Biochemist: The target is an Enterococcus protein containing a helix-turn-helix domain, and the binder is a nanobody.

Target sequence: MNQRQQSLIYQLSENNNYITTKKLAEHFHVSERTIHSDLNTIETWLRDKHLPLMFERKKGTGILLNGLPHEREQLKRALNEETQTEMDKKQLRQLLIFHLLVAKDGFSLEELSEKLYVGKRTIRKELTELQSFFEYHHLQLVSKTKLGTFLKGDEQEKKTVAC

Starting nanobody: QVQLVETGGGLVQTGGSLRLSCKASGRLFIIFAIGWFRQAPGKERDFVAKIDWVGGRTTYADSVKGRFTISRDNASNMVYLLMNNLKPEDTAVYYCAAAKSFNYDPGNPGDYNYWGQGTQVTVSS

Modelled complex:
Amino acid sequence: MNQRQQSLIYQLSENNNYITTKKLAEHFHVSERTIHSDLNTIETWLRDKHLPLMFERKKGTGILLNGLPHEREQLKRALNEETQTEMDKKQLRQLLIFHLLVAKDGFSLEELSEKLYVGKRTIRKELTELQSFFEYHHLQLVSKTKLGTFLKGDEQEKKTVAC
Amino acid sequence: QVQLVETGGGLVQTGGSLRLSCKASGRLFIIFAIGWFRQAPGKERDFVAKIDWVGGRTTYADSVKGRFTISRDNASNMVYLLMNNLKPEDTAVYYCAAAKSFNYDPGNPGDYNYWGQGTQVTVSS
């Protein structure tokens, strides 16, 4: 699915009322034909992911995504996995650097995983690779069980890597 | 569920330029639009510009049209605000914000669900 289709299914999953394809087309600034095509692609994706959510179409009123609360949560997890597998290594490194610079008290791998929606193993691998980058800038990446992971070093050097 | 981090603020002379950056992280599929707001001391938080996350449609406050440009880099999940011909009245803390619902008013801060910490822009005479 493309980014518009991911946004479309998310918006429909949060909307508990029928909505017309005309209004959807207005929100996304595309034709109604494009919305119809997107809905078909989304239905295929739902079946491929074994998600039991289905569109209900009510003549004159619009469409509604039918699903139980736990099915809607399964949808959001599937969307998160879809988008996470598309994140490249450069983007993840940039996000890790920014979050480490903003944090006052450090982060555990669990906190970083939750904030970034990325697995702890992947976070650990990228932090290990970032050690040489921080060392080049005279910063030390320190991990302690109760304090988590944080940057140690001169505040001027931290400002340098922020740019 | 979404985090926003601003960078690029600073001190600049009247007529100068700055580029602000907003890096988004987390569940990016929930973002419908990114907006920039600014707040001068003792003032309310004012709309500056917005960009749709999908399709890249932009809207600007009248006070910045022709001087500011909002853009998005899909590959890096960055939103930029290029500010040219800066004036002393542009002095403020600048915030990026994300709206998750397509039923939002671009100019209403209350319709934005996630906020950055802000970055100071100071324009000297």
């Amino acid at each position: 699915m493309n980014q518009r289709q991911q946004s479309l299914i998310y918006q429909l999953s949060e909307n508990n009322n029928y909505i017309t394809t005309k209004k959807l087309a207005e929100h996304f600034h595309v034709s109604e034909r494009t919305i119809h095509s997107d809905l078909n692609t989304i239905e295929t994706w739902l079946r491929d992911k074994h998600l039991p959510l289905m569109f209900e179409r009510k003549k004159g009123t619009g469409i509604l995504l039918n699903g139980l609360p736990h099915e809607r949560e399964q949808l959001k997890r599937a969307l998160n996995e879809e988008t996470q597998t598309e994140m490249d290594k450069k983007q993840l490194r940039q996000l890790l650097i920014f979050h480490l610079l903003v944090a006052k008290d450090g982060f555990s791998l669990e906190e970083l995983s939750e904030k970034l929606y990325v697995g702890k193993r992947t976070i650990r691998k990228e932090l290990t690779e970032l050690q040489s980058f921080f060392e080049y800038h005279h910063l030390q990446l320190v991990s302690k069980t109760k304090l988590g992971t944080f940057l140690k070093g001169d505040e001027q050097e931290k400002k340098t890597v922020a740019c | 569920q979404v985090q926003l981090v601003e960078t690029g603020g600073g001190l600049v002379q009247t007529g100068g330029s700055l580029r602000l950056s907003c890096k988004a992280s987390g569940r990016l599929f929930i973002i419908f639009a990114i907006g920039w707001f600014r707040q001068a001391p003792g003032k309310e938080r004012d709309f500056v510009a917005k960009i749709d996350w999908v399709g890249g449609r932009t809207t600007y406050a009248d006070s910045v049209k022709g001087r500011f440009t909002i853009s998005r880099d899909n590959a890096s999940n960055m939103v930029y605000l290029l500010m040219n011909n800066l004036k002393p009245e542009d002095t403020a803390v600048y915030y990026c914000a994300a709206a998750k619902s397509f039923n939002y008013d671009p100019g209403n801060p209350g319709d934005y669900n996630y906020w950055g910490q802000g970055t100071q822009v100071t324009v000297s005479s």

Where does the nanobody sit?

Structural biologist: On a mostly helical surface. All structures and binding effects here are computed, not measured. Numbering is sequential along each chain, with no antibody scheme. Among the nanobody's binding loops, CDR1 meets target Y10, F28 and the helix around L79, CDR2 meets Q3, R4 and H29, and CDR3 lies against Q11, I19, L24, H27 and F28.

Biochemist: Would the F29->Q/S101->D variant bind less well than the starting design?

Structural biologist: Yes, it is predicted to bind far less well. Binder F29, in CDR1, rests against target Y10, K76, L79, N80 and T83, while S101, in CDR3, grazes target Q11. The variant cannot be placed reliably. Losing the aromatic ring is a plausible cause, but the changes come together. The start remains the running best.

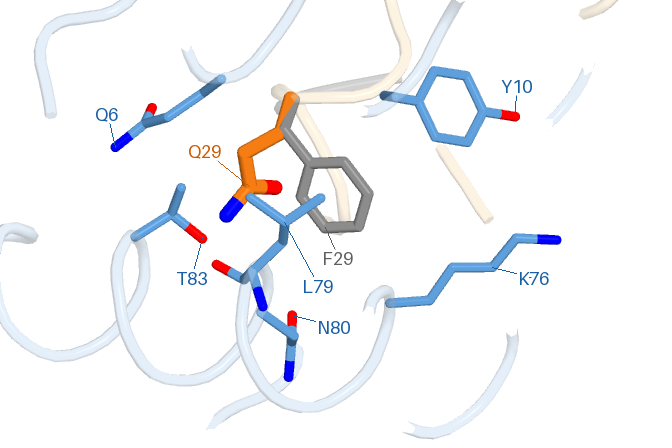
F29->Q overlaid on the earlier pose near target Y10, L79 and N80, with the old side chain gray, the new one orange and target residues blue. Each close-up shows one of several predicted models, with close polar atoms joined by dashes; a bond that most other predictions lack is treated as absent in the text.

Biochemist: Could S101->G give the binder a tighter hold?

Structural biologist: No, the modelled hold is looser. Either residue only brushes target Q11, but neighbouring binder F102 loses its backbone hydrogen bond to Q11. Glycine's flexibility may unsettle the loop. New contacts from binder Q3 to target L116 and binder F32 to target H27 do not compensate, so serine stays.

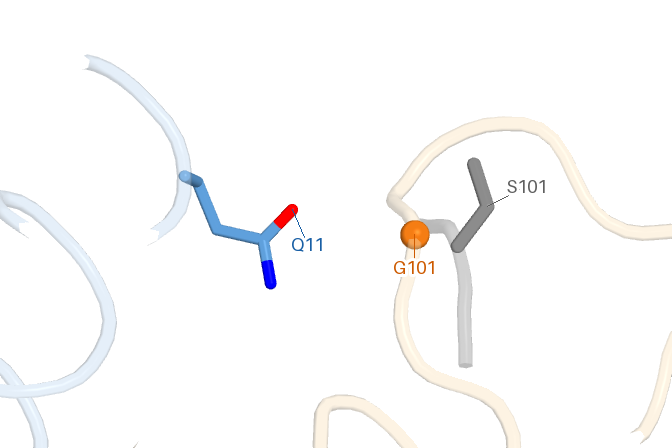
S101->G beside target Q11.

Biochemist: Is the F29->S/I31->R/F102->I variant a stronger binder than the running best?

Structural biologist: No, it is predicted to be far weaker and is dropped. Binder I31, in CDR1, hardly reaches target S7, but F102, in CDR3, nestles against target Q11, I19, L24, H27 and F28. No dependable pose emerges afterwards. Removing that ring along with the one at binder 29 probably costs much packing, though no single change can be blamed.

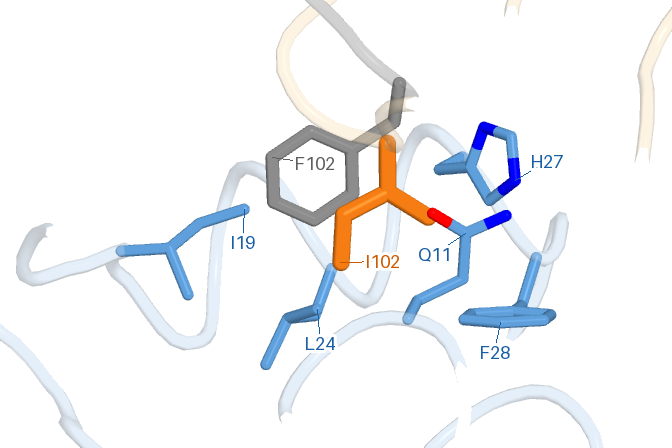
F102->I among target Q11, I19, L24, H27 and F28.

Biochemist: Would I30->L/F102->L/N103->L strengthen the grip?

Structural biologist: No, the computed grip weakens, so none is kept. Binder L30 meets target Y10 as isoleucine does. Binder L102, however, loses target I19, L24 and F28 and the backbone hydrogen bond to H27, suggesting that leucine cannot fill the ring's space. Binder L103 gives up asparagine's hydrogen bond to H27, and binder R57 lets go of target H29, so several losses may contribute.

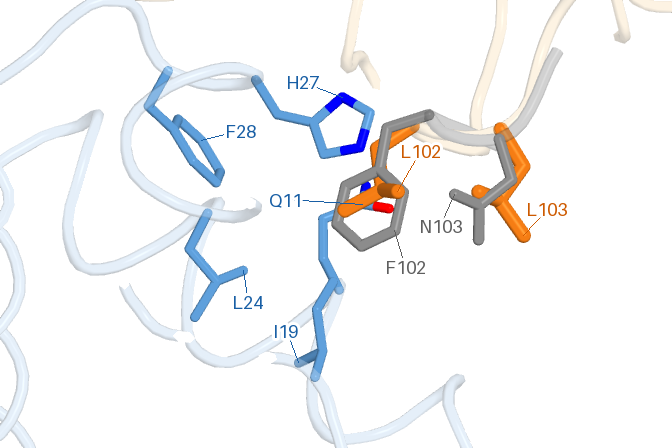
F102->L/N103->L near target Q11, I19, L24, H27 and F28.

Biochemist: After R27->V, does the binder attach better than before?

Structural biologist: Yes, it is expected to attach better, and this becomes the running best. In CDR1, arginine leans on target Y117, whereas valine just skims target N80. The pose shifts, and binder F32 gains contact with target H27. Removing a long, charged side chain may let the loop settle more favourably.

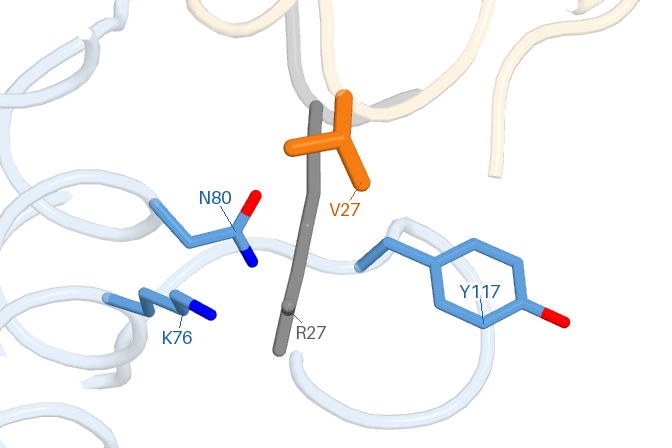
R27->V with target K76, N80 and Y117.

Biochemist: Would the V54->A variant bind less well than the running best?

Structural biologist: Yes, less well in the prediction, so valine stays. This CDR2 valine covers target Q3 and R4, while alanine reaches only R4. A hydrogen bond gained between binder R72 and target Q3 does not rescue it. Valine's extra carbons probably fit against the nonpolar stretches of those polar side chains.

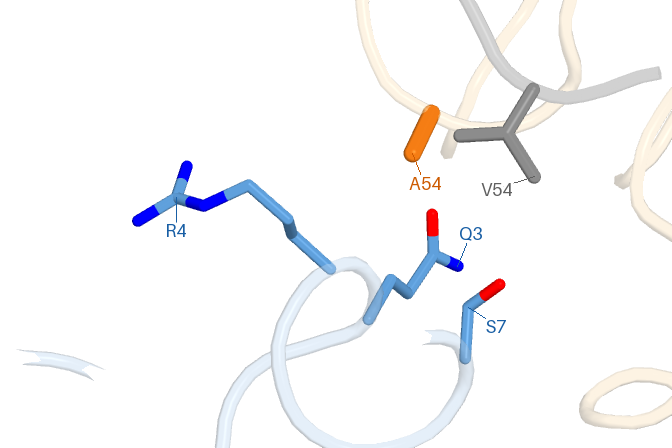
V54->A beside target Q3, R4 and S7.

Biochemist: Could G55->S/K100->T tighten the hold?

Structural biologist: Yes, the predicted hold is tighter, and both changes join the running best. In CDR2, G55 has no lasting contact, while serine lightly touches target F28 and H29. In CDR3, T100 retains lysine's backbone hydrogen bond to target Q11. Elsewhere, binder Q1, V27 and F32 pick up target H99, L116 and Q11, respectively. The benefit may be indirect, and neither change can claim it alone.

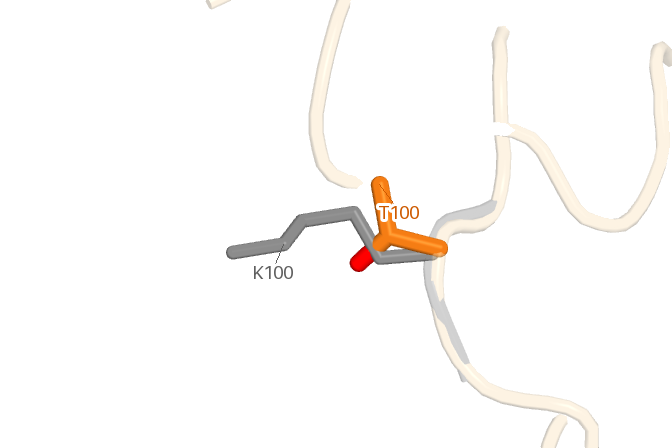
K100->T with the old binder laid onto the new pose and no target residue close enough to draw.

Biochemist: Is the N103->Y variant a stronger binder?

Structural biologist: No, it is computed to be about equivalent and is not adopted. Binder N103 now only grazes target N15 and H27. Tyrosine lies against H27, but the contacts of binder Q1 with target H99 and binder F32 with target Q11 disappear. Gain and loss may cancel.

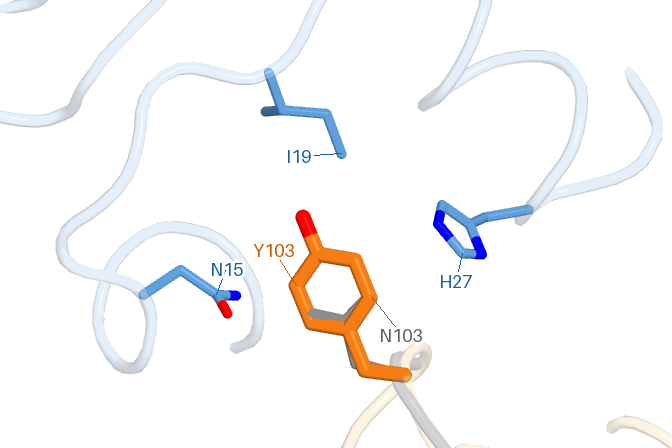
N103->Y near target N15, I19 and H27.

Biochemist: Would F29->Q alone strengthen the grip?

Structural biologist: No, it greatly weakens the modelled grip, so phenylalanine stays. In the running best, the ring presses against target Y10, L79, N80 and Y117. Glutamine makes only glancing contacts, the pose moves, and binder Q1, V27 and F32 lose their recently gained partners. With this change isolated, I infer that the patch needs a broad, largely nonpolar face, which a flexible amide lacks.

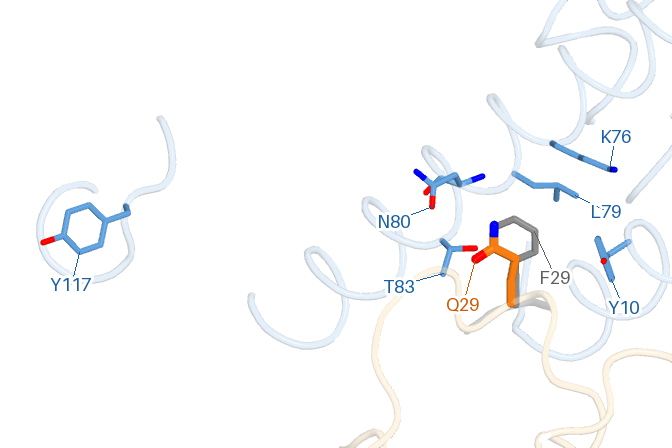
F29->Q among target Y10, L79, N80 and Y117.

Biochemist: Does the binder attach better after F29->Y/R57->A/N103->Y?

Structural biologist: Yes, predicted attachment improves, making this the running best. In a shifted pose, binder Y29 sits against target Y10, L79, N80 and T83, and hydrogen-bonds to N80 and the backbone of K76. Tyrosine's hydroxyl offers such bonds without sacrificing the ring. In CDR2, R57 has been bonding to the backbone of target E26 and H27; alanine instead rests on target H29, as binder S55 now does. Binder Y103 meets target H27. The bonds at 29 are an attractive explanation, but the credit belongs to the combination.

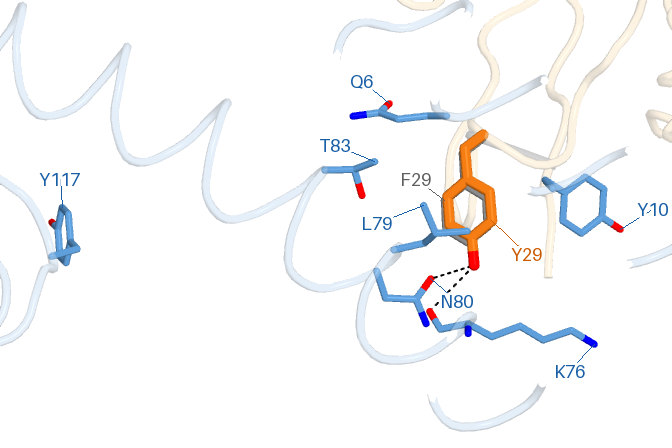
F29->Y among target Y10, K76, L79, N80 and T83.

Biochemist: Would the F32->N/F102->Y variant bind less well?

Structural biologist: Yes, far less well by prediction, and it is set aside. In CDR1, F32 lies against target H27 and F28, whereas asparagine offers only a hydrogen bond to H27. Binder Y102 still touches target I19 and H27, but loses packing with Q11, L24 and F28 and the backbone bond to H27. This hydrophobic patch may accommodate added polarity poorly, though either change could be responsible.

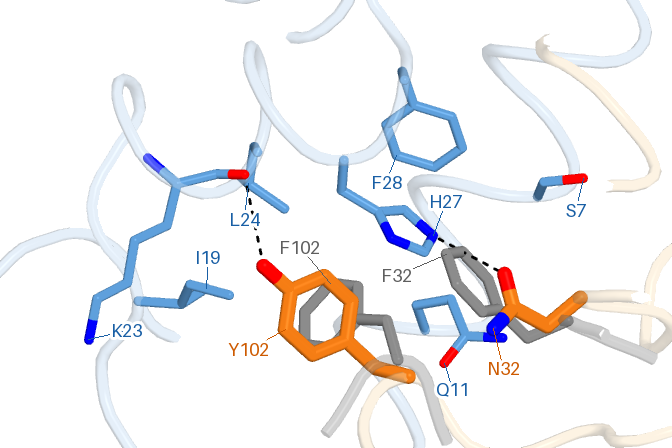
F32->N/F102->Y near target Q11, I19, L24, H27 and F28.

Biochemist: Could Y29->H/F32->M/A57->I give a tighter hold?

Structural biologist: No, the computed hold is much looser, so the running best stands. Binder H29 keeps tyrosine's packing partners and hydrogen-bonds to target N80 and T83, but no longer to the K76 backbone. Binder M32 scarcely reaches target H27 and F28, while I57 still meets target H29. The smaller ring at 29 and the missing ring at 32 are both suspects.

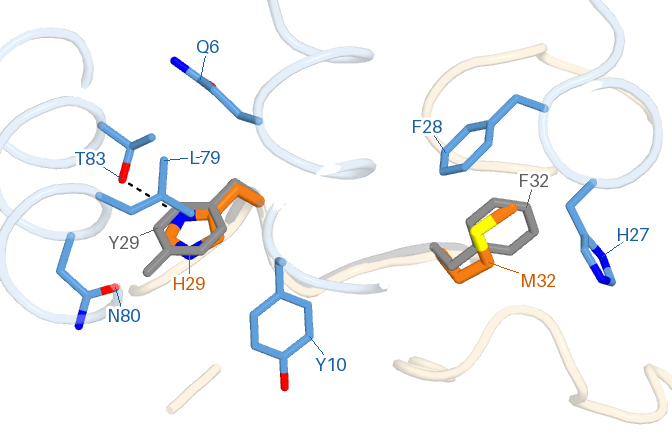
Y29->H/F32->M with the old binder laid onto the new pose, near target Y10, H27, F28, N80 and T83.

Biochemist: Is the S55->K/Y103->G variant stronger than the running best?

Structural biologist: No, it is expected to be much weaker, and neither change is kept. Beforehand, binder S55 contacts target H29 and binder Y103 contacts target H27; afterwards the placement is too uncertain to read. Lysine may crowd CDR2, and glycine may slacken CDR3, but both ideas are conjecture.

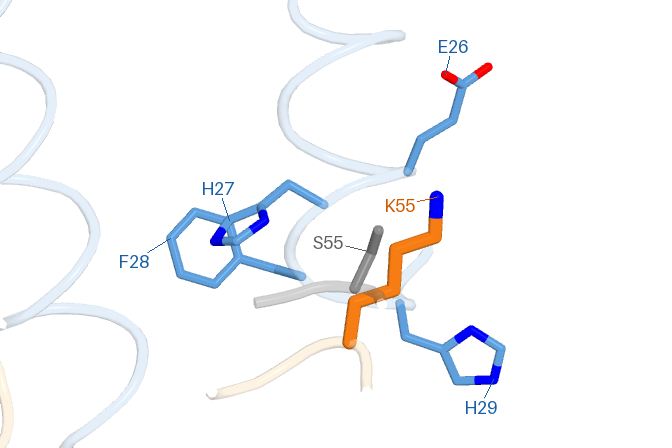
S55->K near target E26, H27, F28 and H29.

Biochemist: Would I30->T/V54->E strengthen the grip?

Structural biologist: No, the predicted grip weakens sharply, and the variant is dropped. Binder residue 30 still meets target Y10, and 54 still meets target Q3 and R4, so the contacts do not explain it. Both replacements are more polar, and shielding them from water may be costly, even with glutamate beside an arginine.

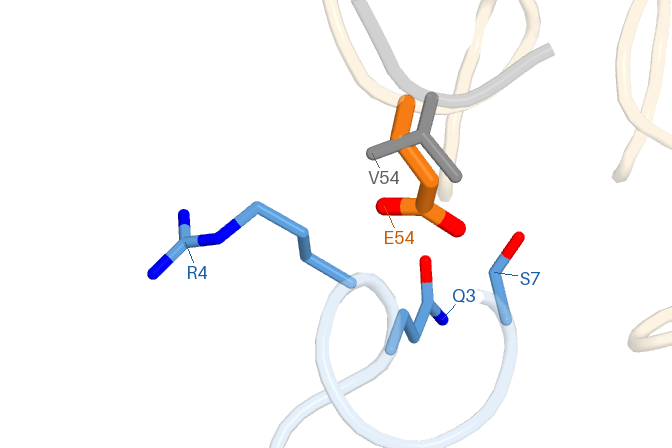
V54->E beside target Q3, R4 and S7.

Biochemist: After D52->T/S55->F, does the binder attach better?

Structural biologist: No, it is modelled to attach far less well. In CDR2, D52 brushes target H27 and H29, and S55 sits against H29. The variant has no trustworthy pose. Phenylalanine, like lysine, may be too bulky at 55, but neither appears without a second change.

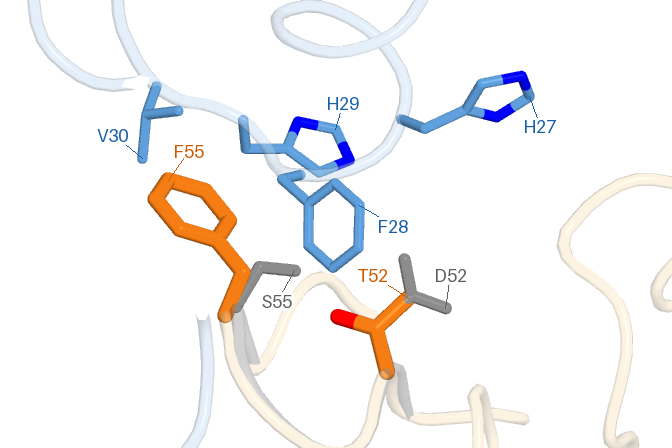
D52->T/S55->F overlaid on the earlier pose near target H27, F28, H29 and V30.

Biochemist: Which design is best overall?

Structural biologist: The one carrying R27->V/F29->Y/G55->S/R57->A/K100->T/N103->Y. It is predicted to bind far better than the start, with a confidently modelled interface.

Its sequence is: QVQLVETGGGLVQTGGSLRLSCKASGVLYIIFAIGWFRQAPGKERDFVAKIDWVSGATTYADSVKGRFTISRDNASNMVYLLMNNLKPEDTAVYYCAAATSFYYDPGNPGDYNYWGQGTQVTVSS

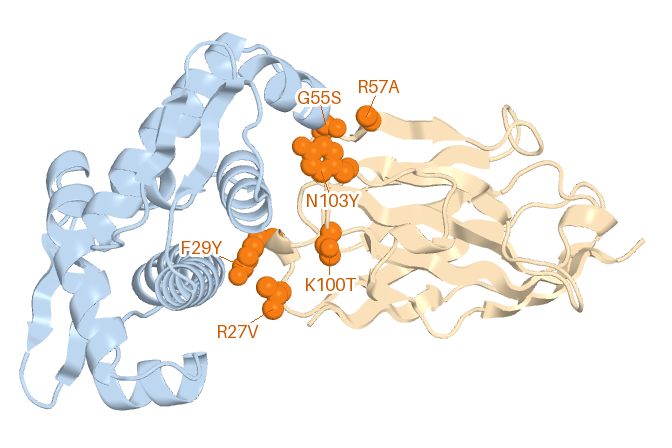
The whole final complex, with the target pale blue, the binder pale orange and side chains that differ from the start as orange spheres.

Biochemist: What does this target want from a binder?

Structural biologist: The predictions favour aromatic anchors in CDR1 and CDR3. At binder 29, that means a large ring against target Y10 and L79, with tyrosine also bonding to N80 and the K76 backbone. At binder 102 and 32, it means phenylalanine around target H27 and F28, although replacements there always come with other changes. Backbone hydrogen bonds from binder 100 and 102 secure target Q11, with serine preferred to glycine between them.

Around these anchors, the favoured binder has isoleucine at 30, valine at 27 and 54, and small residues at 55 and 57 beside target H29. Tyrosine at 103 is about neutral alone. The predictions argue directly against glutamine at 29, alanine at 54 and glycine at 101. More tentatively, they discourage bulk at 55, polar replacements at 30 and 54, and giving up phenylalanine at 32 or 102.